A nanobody against the thiamine biosynthesis protein ThiS

The surface this nanobody covers on bacterial ThiS is a stretch of β-strand and its neighboring loops, where exposed hydrophobic side chains lie among charged ones. All structures and outcomes described here are computed, and none has been measured in an experiment.

Target sequence: MKDRRTYMVKINGEEKEIAGKNLLEYLKEAGFEPERVVVERNLDIIPKDGLGNTIIQDEDVIEVLRFVGGG

Starting nanobody: QVQLVESGGGSVQAGGSLRLSCAASGSGFRIRLMGWFRQAPGKEREGVAALVVSSGETYYANSVKGRFTVSLDNAKNTVYLQMNSLKPEDTALYYCAAYAFPTGDLEEPKSYFYWGQGTQVTVSA

Residues are numbered sequentially along each chain, not by an antibody scheme. At the start, the binder's Arg32, in the CDR1 loop, forms a salt bridge with target Glu40. CDR2 lies against target Ile45, Pro47, Lys48 and Phe67, while CDR3 reaches target Glu40, Leu43 and Leu65. Each candidate adds mutations to the baseline, the best design so far, and is compared with it.

1. Once E57G/Y59R/Y99F is made, the predicted interaction with the target is undermined, and no reliable binding pose emerges. In the baseline's CDR2, Glu57 hydrogen-bonds to the backbone of target Lys48, and Tyr59 rests against target Val38, Lys48 and Phe67. In CDR3, Tyr99 hydrogen-bonds to target Glu40. The mutations remove an acidic side chain, an aromatic ring and a hydroxyl together, so no single one can be blamed. The starting design remains the baseline.

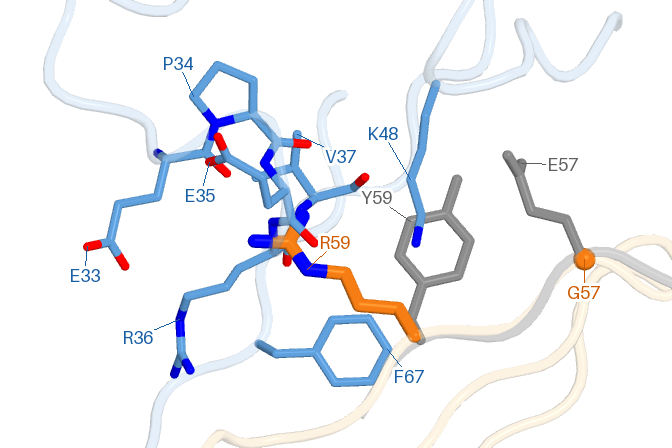
Y59R and E57G near target Arg36, Val37, Lys48 and Phe67, with old side chains in gray, new ones in orange and target residues in blue. Dashes in these pictures mark polar contacts in a single prediction; the text counts only contacts that most of the models share.

2. The mutation modeled here is E57D, and it appears to enhance binding. Aspartate keeps the negative charge but is one methylene shorter. It still touches target Lys48 and hydrogen-bonds to its backbone, while the contact with target Pro47 passes to the binder's Ser55. The shorter side chain may make the same bond with less flexibility to give up. This candidate becomes the baseline.

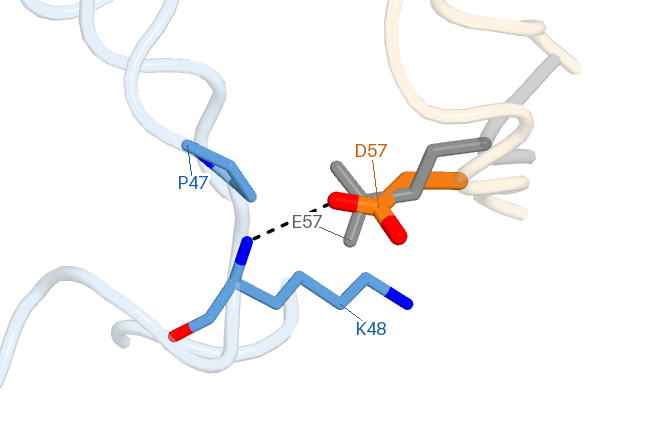
E57D beside target Pro47 and Lys48.

3. So, D105E versus the baseline: the two are predicted to bind about equally. In this pose, neither aspartate nor glutamate at this CDR3 position keeps a steady contact with the target, so the extra length has nothing obvious to act on. Asp105 stays.

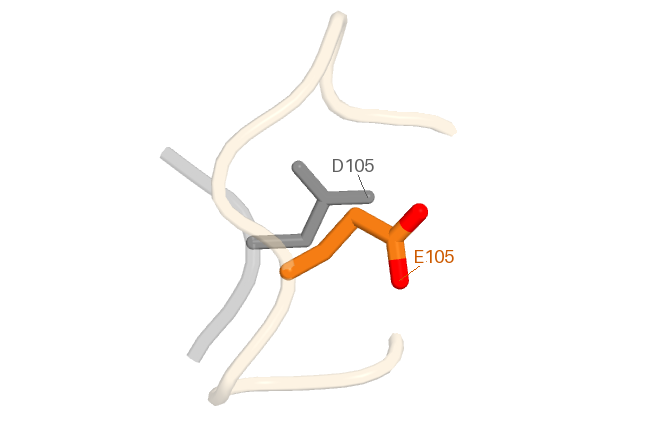
D105E, with no target residue close enough to be drawn.

4. Consider Y99M/E107D, which greatly improves predicted binding. The pose shifts with these CDR3 mutations. Met99 loses the tyrosine's hydrogen bond to target Glu40 and only grazes target Leu65. Asp107, where glutamate had no lasting contact, lies against target Phe67 and Val68 and hydrogen-bonds to the backbone of Val68 and Gly69. The binder's Pro102 now meets target Glu40 and Leu65, while its Leu33 and Phe37 leave target Phe67. The new grip on the target's tail is a plausible source of the gain, though removing the tyrosine may be what permits it. Both mutations enter the baseline.

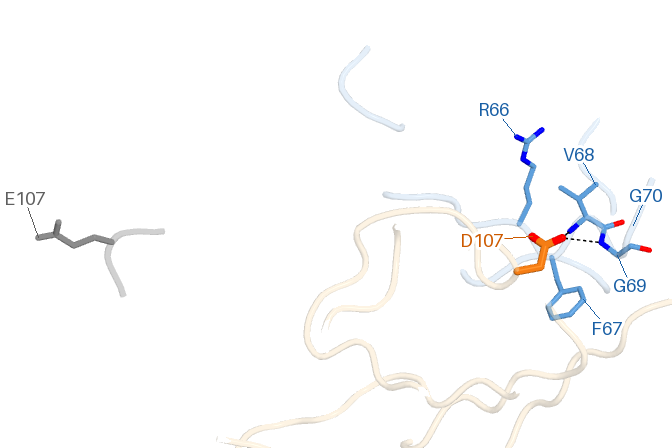
E107D beside target Phe67, Val68 and Gly69, with the old binder laid onto the new pose.

5. In the S54Y/T58D/Y59N variant, the modeled bond with the target is far weaker than in the baseline, and no dependable pose is found. Within CDR2, Ser54 only brushes target Ile45, and Thr58 bonds to target Lys48 through its own backbone. Tyr59 does much more, spreading over target Arg36, Val37, Val38, Lys48 and Phe67 and hydrogen-bonding to the Val37 backbone. Asparagine is too small to cover that area, which makes Y59N the main suspect, although it is not isolated here. The baseline is kept.

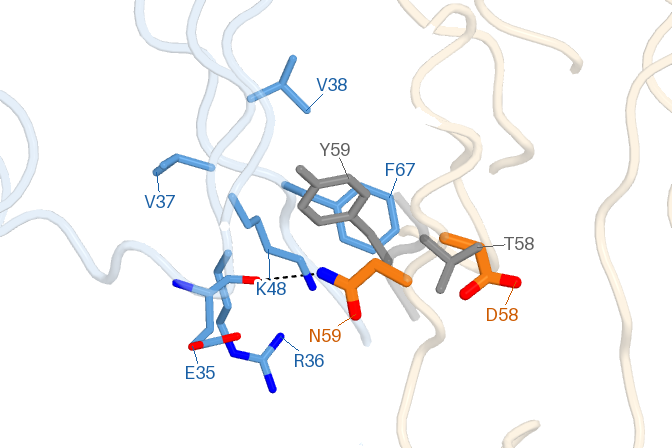
Y59N and T58D near target Arg36, Val37, Val38, Lys48 and Phe67.

6. Once D107F is made, the predicted interaction is severely undermined, leaving no convincing pose. A ring might seem a good partner for target Phe67 and Val68, but phenylalanine cannot replace the aspartate's hydrogen bonds to the backbone of target Val68 and Gly69, and it needs much more room. This single mutation suggests that the site calls for a compact polar group. Asp107 stays.

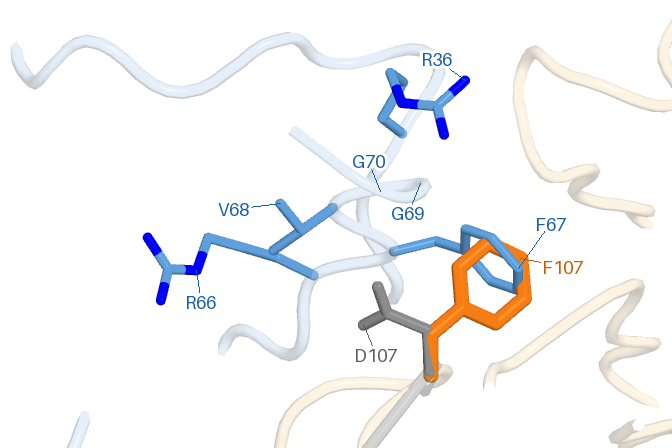
D107F near target Phe67, Val68 and Gly69.

7. The model next takes A50S/P102E/L106I, which appears to impair binding greatly, and no pose can be trusted. In the baseline, Ala50 in CDR2 touches target Phe67. Leu106 in CDR3 sits among target Val38, Leu65, Arg66 and Phe67 and forms a backbone-to-backbone hydrogen bond with Arg66. Serine brings a hydroxyl to a nonpolar contact, and isoleucine branches closer to the backbone than leucine does. Replacing Pro102 with glutamate also puts a negative charge where the proline meets target Glu40. Any of these could be responsible, and none is kept.

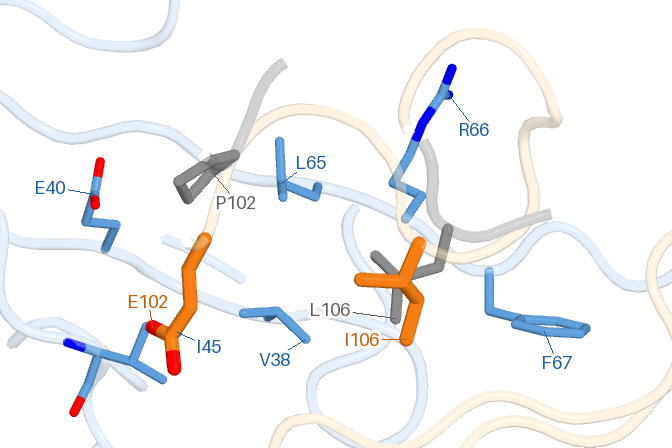
L106I and P102E near target Val38, Glu40, Leu65, Arg66 and Phe67.

8. So, D57N versus the baseline: the variant is expected to bind more weakly. Asparagine touches target Lys48 and bonds to its backbone just as aspartate does, so the contacts alone do not explain the drop. The likely difference is charge, since a carboxylate is a stronger hydrogen-bond acceptor than an amide and is attracted to a nearby lysine. Asp57 is retained.

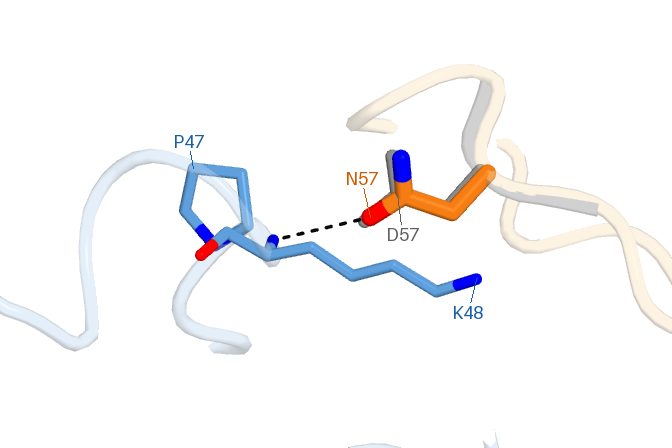
D57N beside target Pro47 and Lys48.

9. Consider G104Q/D105N, which sharply worsens predicted binding. In the shifted pose, Asp105 forms a salt bridge with target Arg66 and hydrogen-bonds to its backbone, whereas Asn105 hardly reaches that residue. Position 104 skims target Leu65 as either glycine or glutamine. The lost salt bridge is the visible change, but replacing a glycine can also strain a loop, and this pair cannot separate the two effects. The baseline stands.

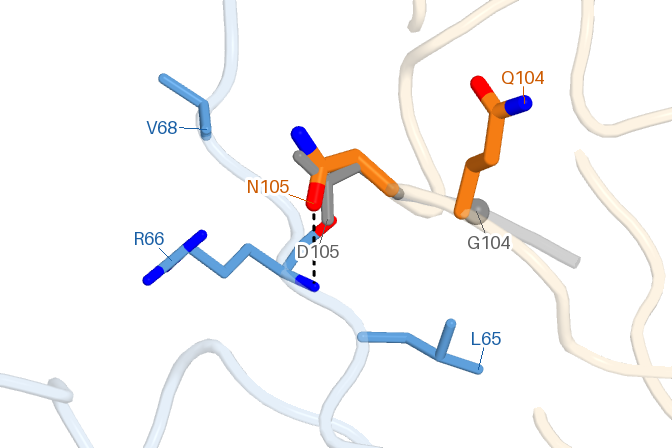
D105N and G104Q near target Leu65, Arg66 and Val68.

10. In the S54N/D57E variant, the computed bond with the target is much weaker than in the baseline. Asn54 loses the serine's faint contact with target Ile45. Glu57 keeps the backbone hydrogen bond to target Lys48 and takes target Pro47 back from the binder's Ser55, but its carboxylate comes close to the like-charged target Asp49. Together with candidates 2 and 8, this suggests that position 57 needs both a negative charge and a short reach, though S54N may add to the loss. Both mutations are dropped.

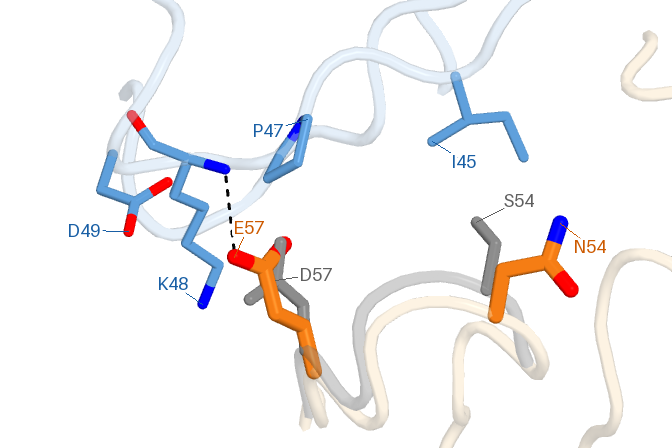
D57E and S54N near target Ile45, Pro47, Lys48 and Asp49.

11. Once Y59A is made, the modeled interaction is badly undermined, and the binder finds no credible pose. Alanine removes the ring that lies across target Arg36, Val37, Val38, Lys48 and Phe67. With nothing else changed, this shows how heavily the prediction depends on Tyr59, and it fits the losses in candidates 1 and 5, which also replace it. The tyrosine stays.

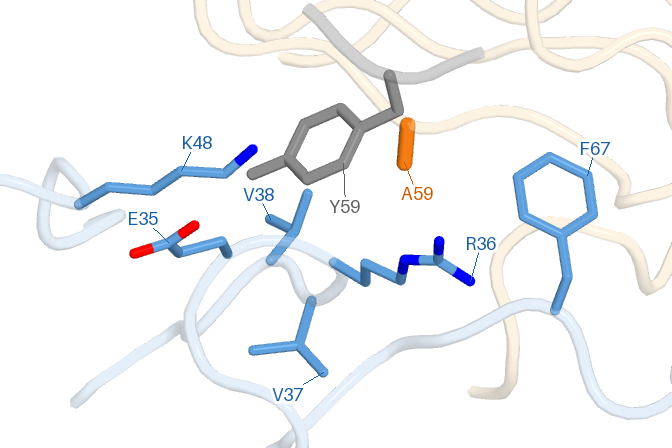
Y59A near target Arg36, Val37, Val38, Lys48 and Phe67.

12. This time the model carries G104A, which appears to impair binding severely, with no reliable pose remaining. Gly104 makes only a glancing contact with target Leu65, so lost contacts do not account for this. Glycine can adopt backbone angles that other residues resist, and CDR3 may need such a turn, or may lack room for even a methyl group. Either reading would also fit the glutamine in candidate 9. Gly104 is kept.

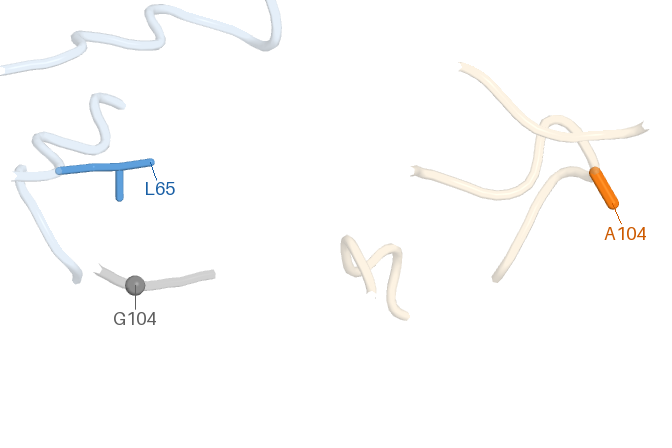
G104A near target Leu65.

13. So, T103R versus the baseline: the variant is predicted to bind more tightly. Thr103 in CDR3 has no steady contact, while the longer arginine just reaches target Glu63 and Leu65. Elsewhere, the binder's Met99 settles against target Leu65, and its framework Ala61 meets target Phe67. Attraction to Glu63 may help, but no salt bridge is seen, so the gain could equally come from closer seating of the binder. Arg103 joins the baseline.

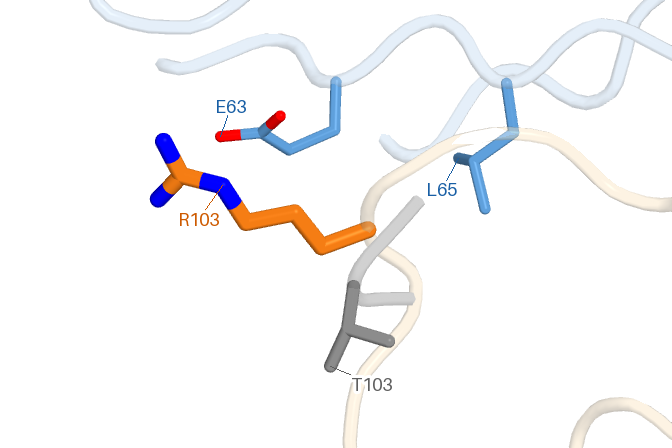
T103R near target Glu63 and Leu65.

14. Consider D105K, which leaves predicted binding about where it is. Asp105 touches target Arg66 and Val68 and forms a salt bridge with the arginine, whereas lysine gives this up and brings a like charge close by. New contacts, from binder Asn62 to target Gly71 and from binder Pro102 to target Ile45, may compensate. The salt bridge thus seems dispensable, which points toward G104Q as the larger problem in candidate 9. The baseline keeps Asp105.

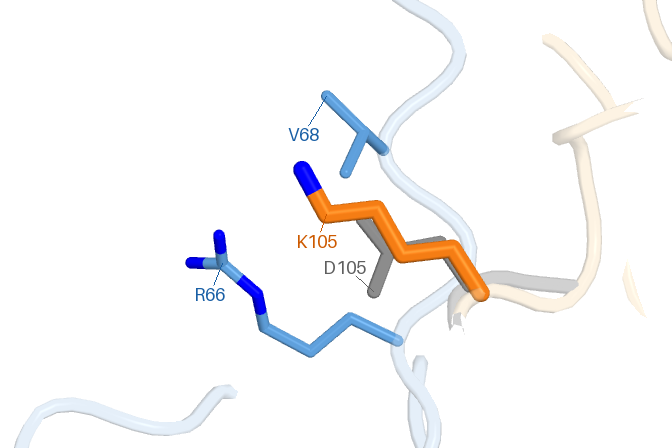
D105K near target Arg66 and Val68.

15. In the P102L/D105E/F113E variant, the predicted bond with the target is stronger than in the baseline. All three mutations lie in CDR3. Leu102 keeps the proline's contacts with target Glu40 and Leu65 and extends to target Ile45. Glu105 preserves the salt bridge to target Arg66 and adds a hydrogen bond to its backbone, though it no longer touches target Val68. Position 113 has no steady contact as either residue. Fuller hydrophobic packing and the added bond are both plausible contributors, but neither is isolated. All three are carried forward.

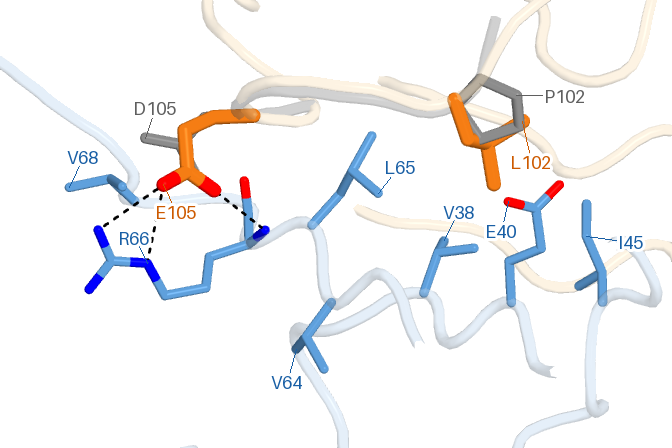
P102L and D105E near target Glu40, Ile45, Leu65 and Arg66.

16. Once S55T/E108D is made, the computed interaction is preserved at about the baseline level. Thr55 in CDR2 rests on target Pro47 as serine does, with no evident benefit from its extra methyl group. Position 108 in CDR3 stays out of steady contact with either acidic side chain. Neither mutation is adopted.

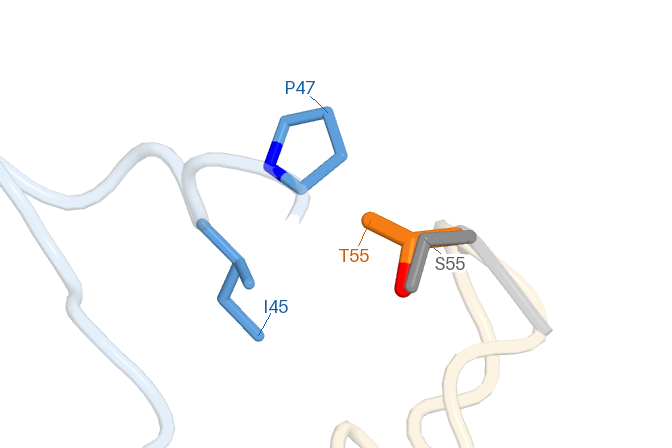
S55T near target Ile45 and Pro47.

17. What is modeled in this case is L102Y/D107E, and it appears to impair binding greatly, yielding no dependable pose. Tyrosine may be too bulky for the leucine's place among target Glu40, Ile45 and Leu65. Glutamate may overreach the backbone of target Val68 and Gly69, where aspartate bonds, which would fit the lack of steady contact by Glu107 before candidate 4. The two effects cannot be separated, and the baseline is unchanged.

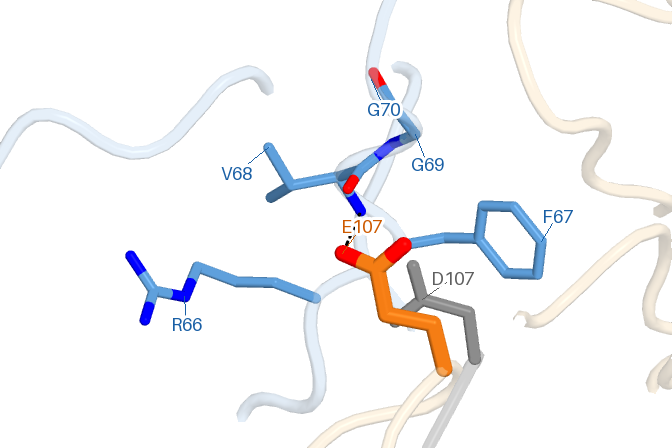
D107E near target Phe67, Val68 and Gly69.

The best design overall is candidate 15, which carries E57D/Y99M/P102L/T103R/D105E/E107D/F113E relative to the start. It is predicted to bind far better than the starting nanobody, and its interface is modeled with confidence.

Final nanobody: QVQLVESGGGSVQAGGSLRLSCAASGSGFRIRLMGWFRQAPGKEREGVAALVVSSGDTYYANSVKGRFTVSLDNAKNTVYLQMNSLKPEDTALYYCAAMAFLRGELDEPKSYEYWGQGTQVTVSA

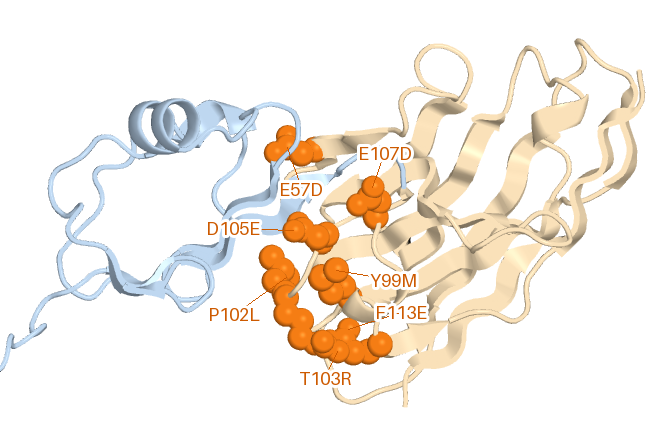
The whole final complex, with the target in pale blue, the binder in pale orange and the side chains that differ from the start as orange spheres.

On this target, the predictions favor a binder that covers the hydrophobic patch of Val38, Ile45, Leu65 and Phe67 and hydrogen-bonds to the exposed backbone around it. The clearest preferences on the binder are tyrosine at 59 for broad packing, glycine at 104, probably for loop shape, and short acidic side chains at 57 and 107. Those aspartates bond to the backbone of target Lys48 and of target Val68 and Gly69, respectively.

The favored design also has leucines at 102 and 106 and methionine at 99 against the patch, with salt bridges from its Arg32 to target Glu40 and from its Glu105 to target Arg66, although none of these is tested alone in this pose. Arginine is preferred to threonine at 103. Position 105 tolerates even a charge reversal, and conservative swaps at 55 and 108 make little difference.

The predictions argue against removing the ring at 59, adding a side chain at 104, neutralizing or lengthening Asp57, and putting a bulky nonpolar group at 107. On weaker evidence from combined mutations, they also discourage glutamate at 107 and an acidic or large aromatic residue at 102.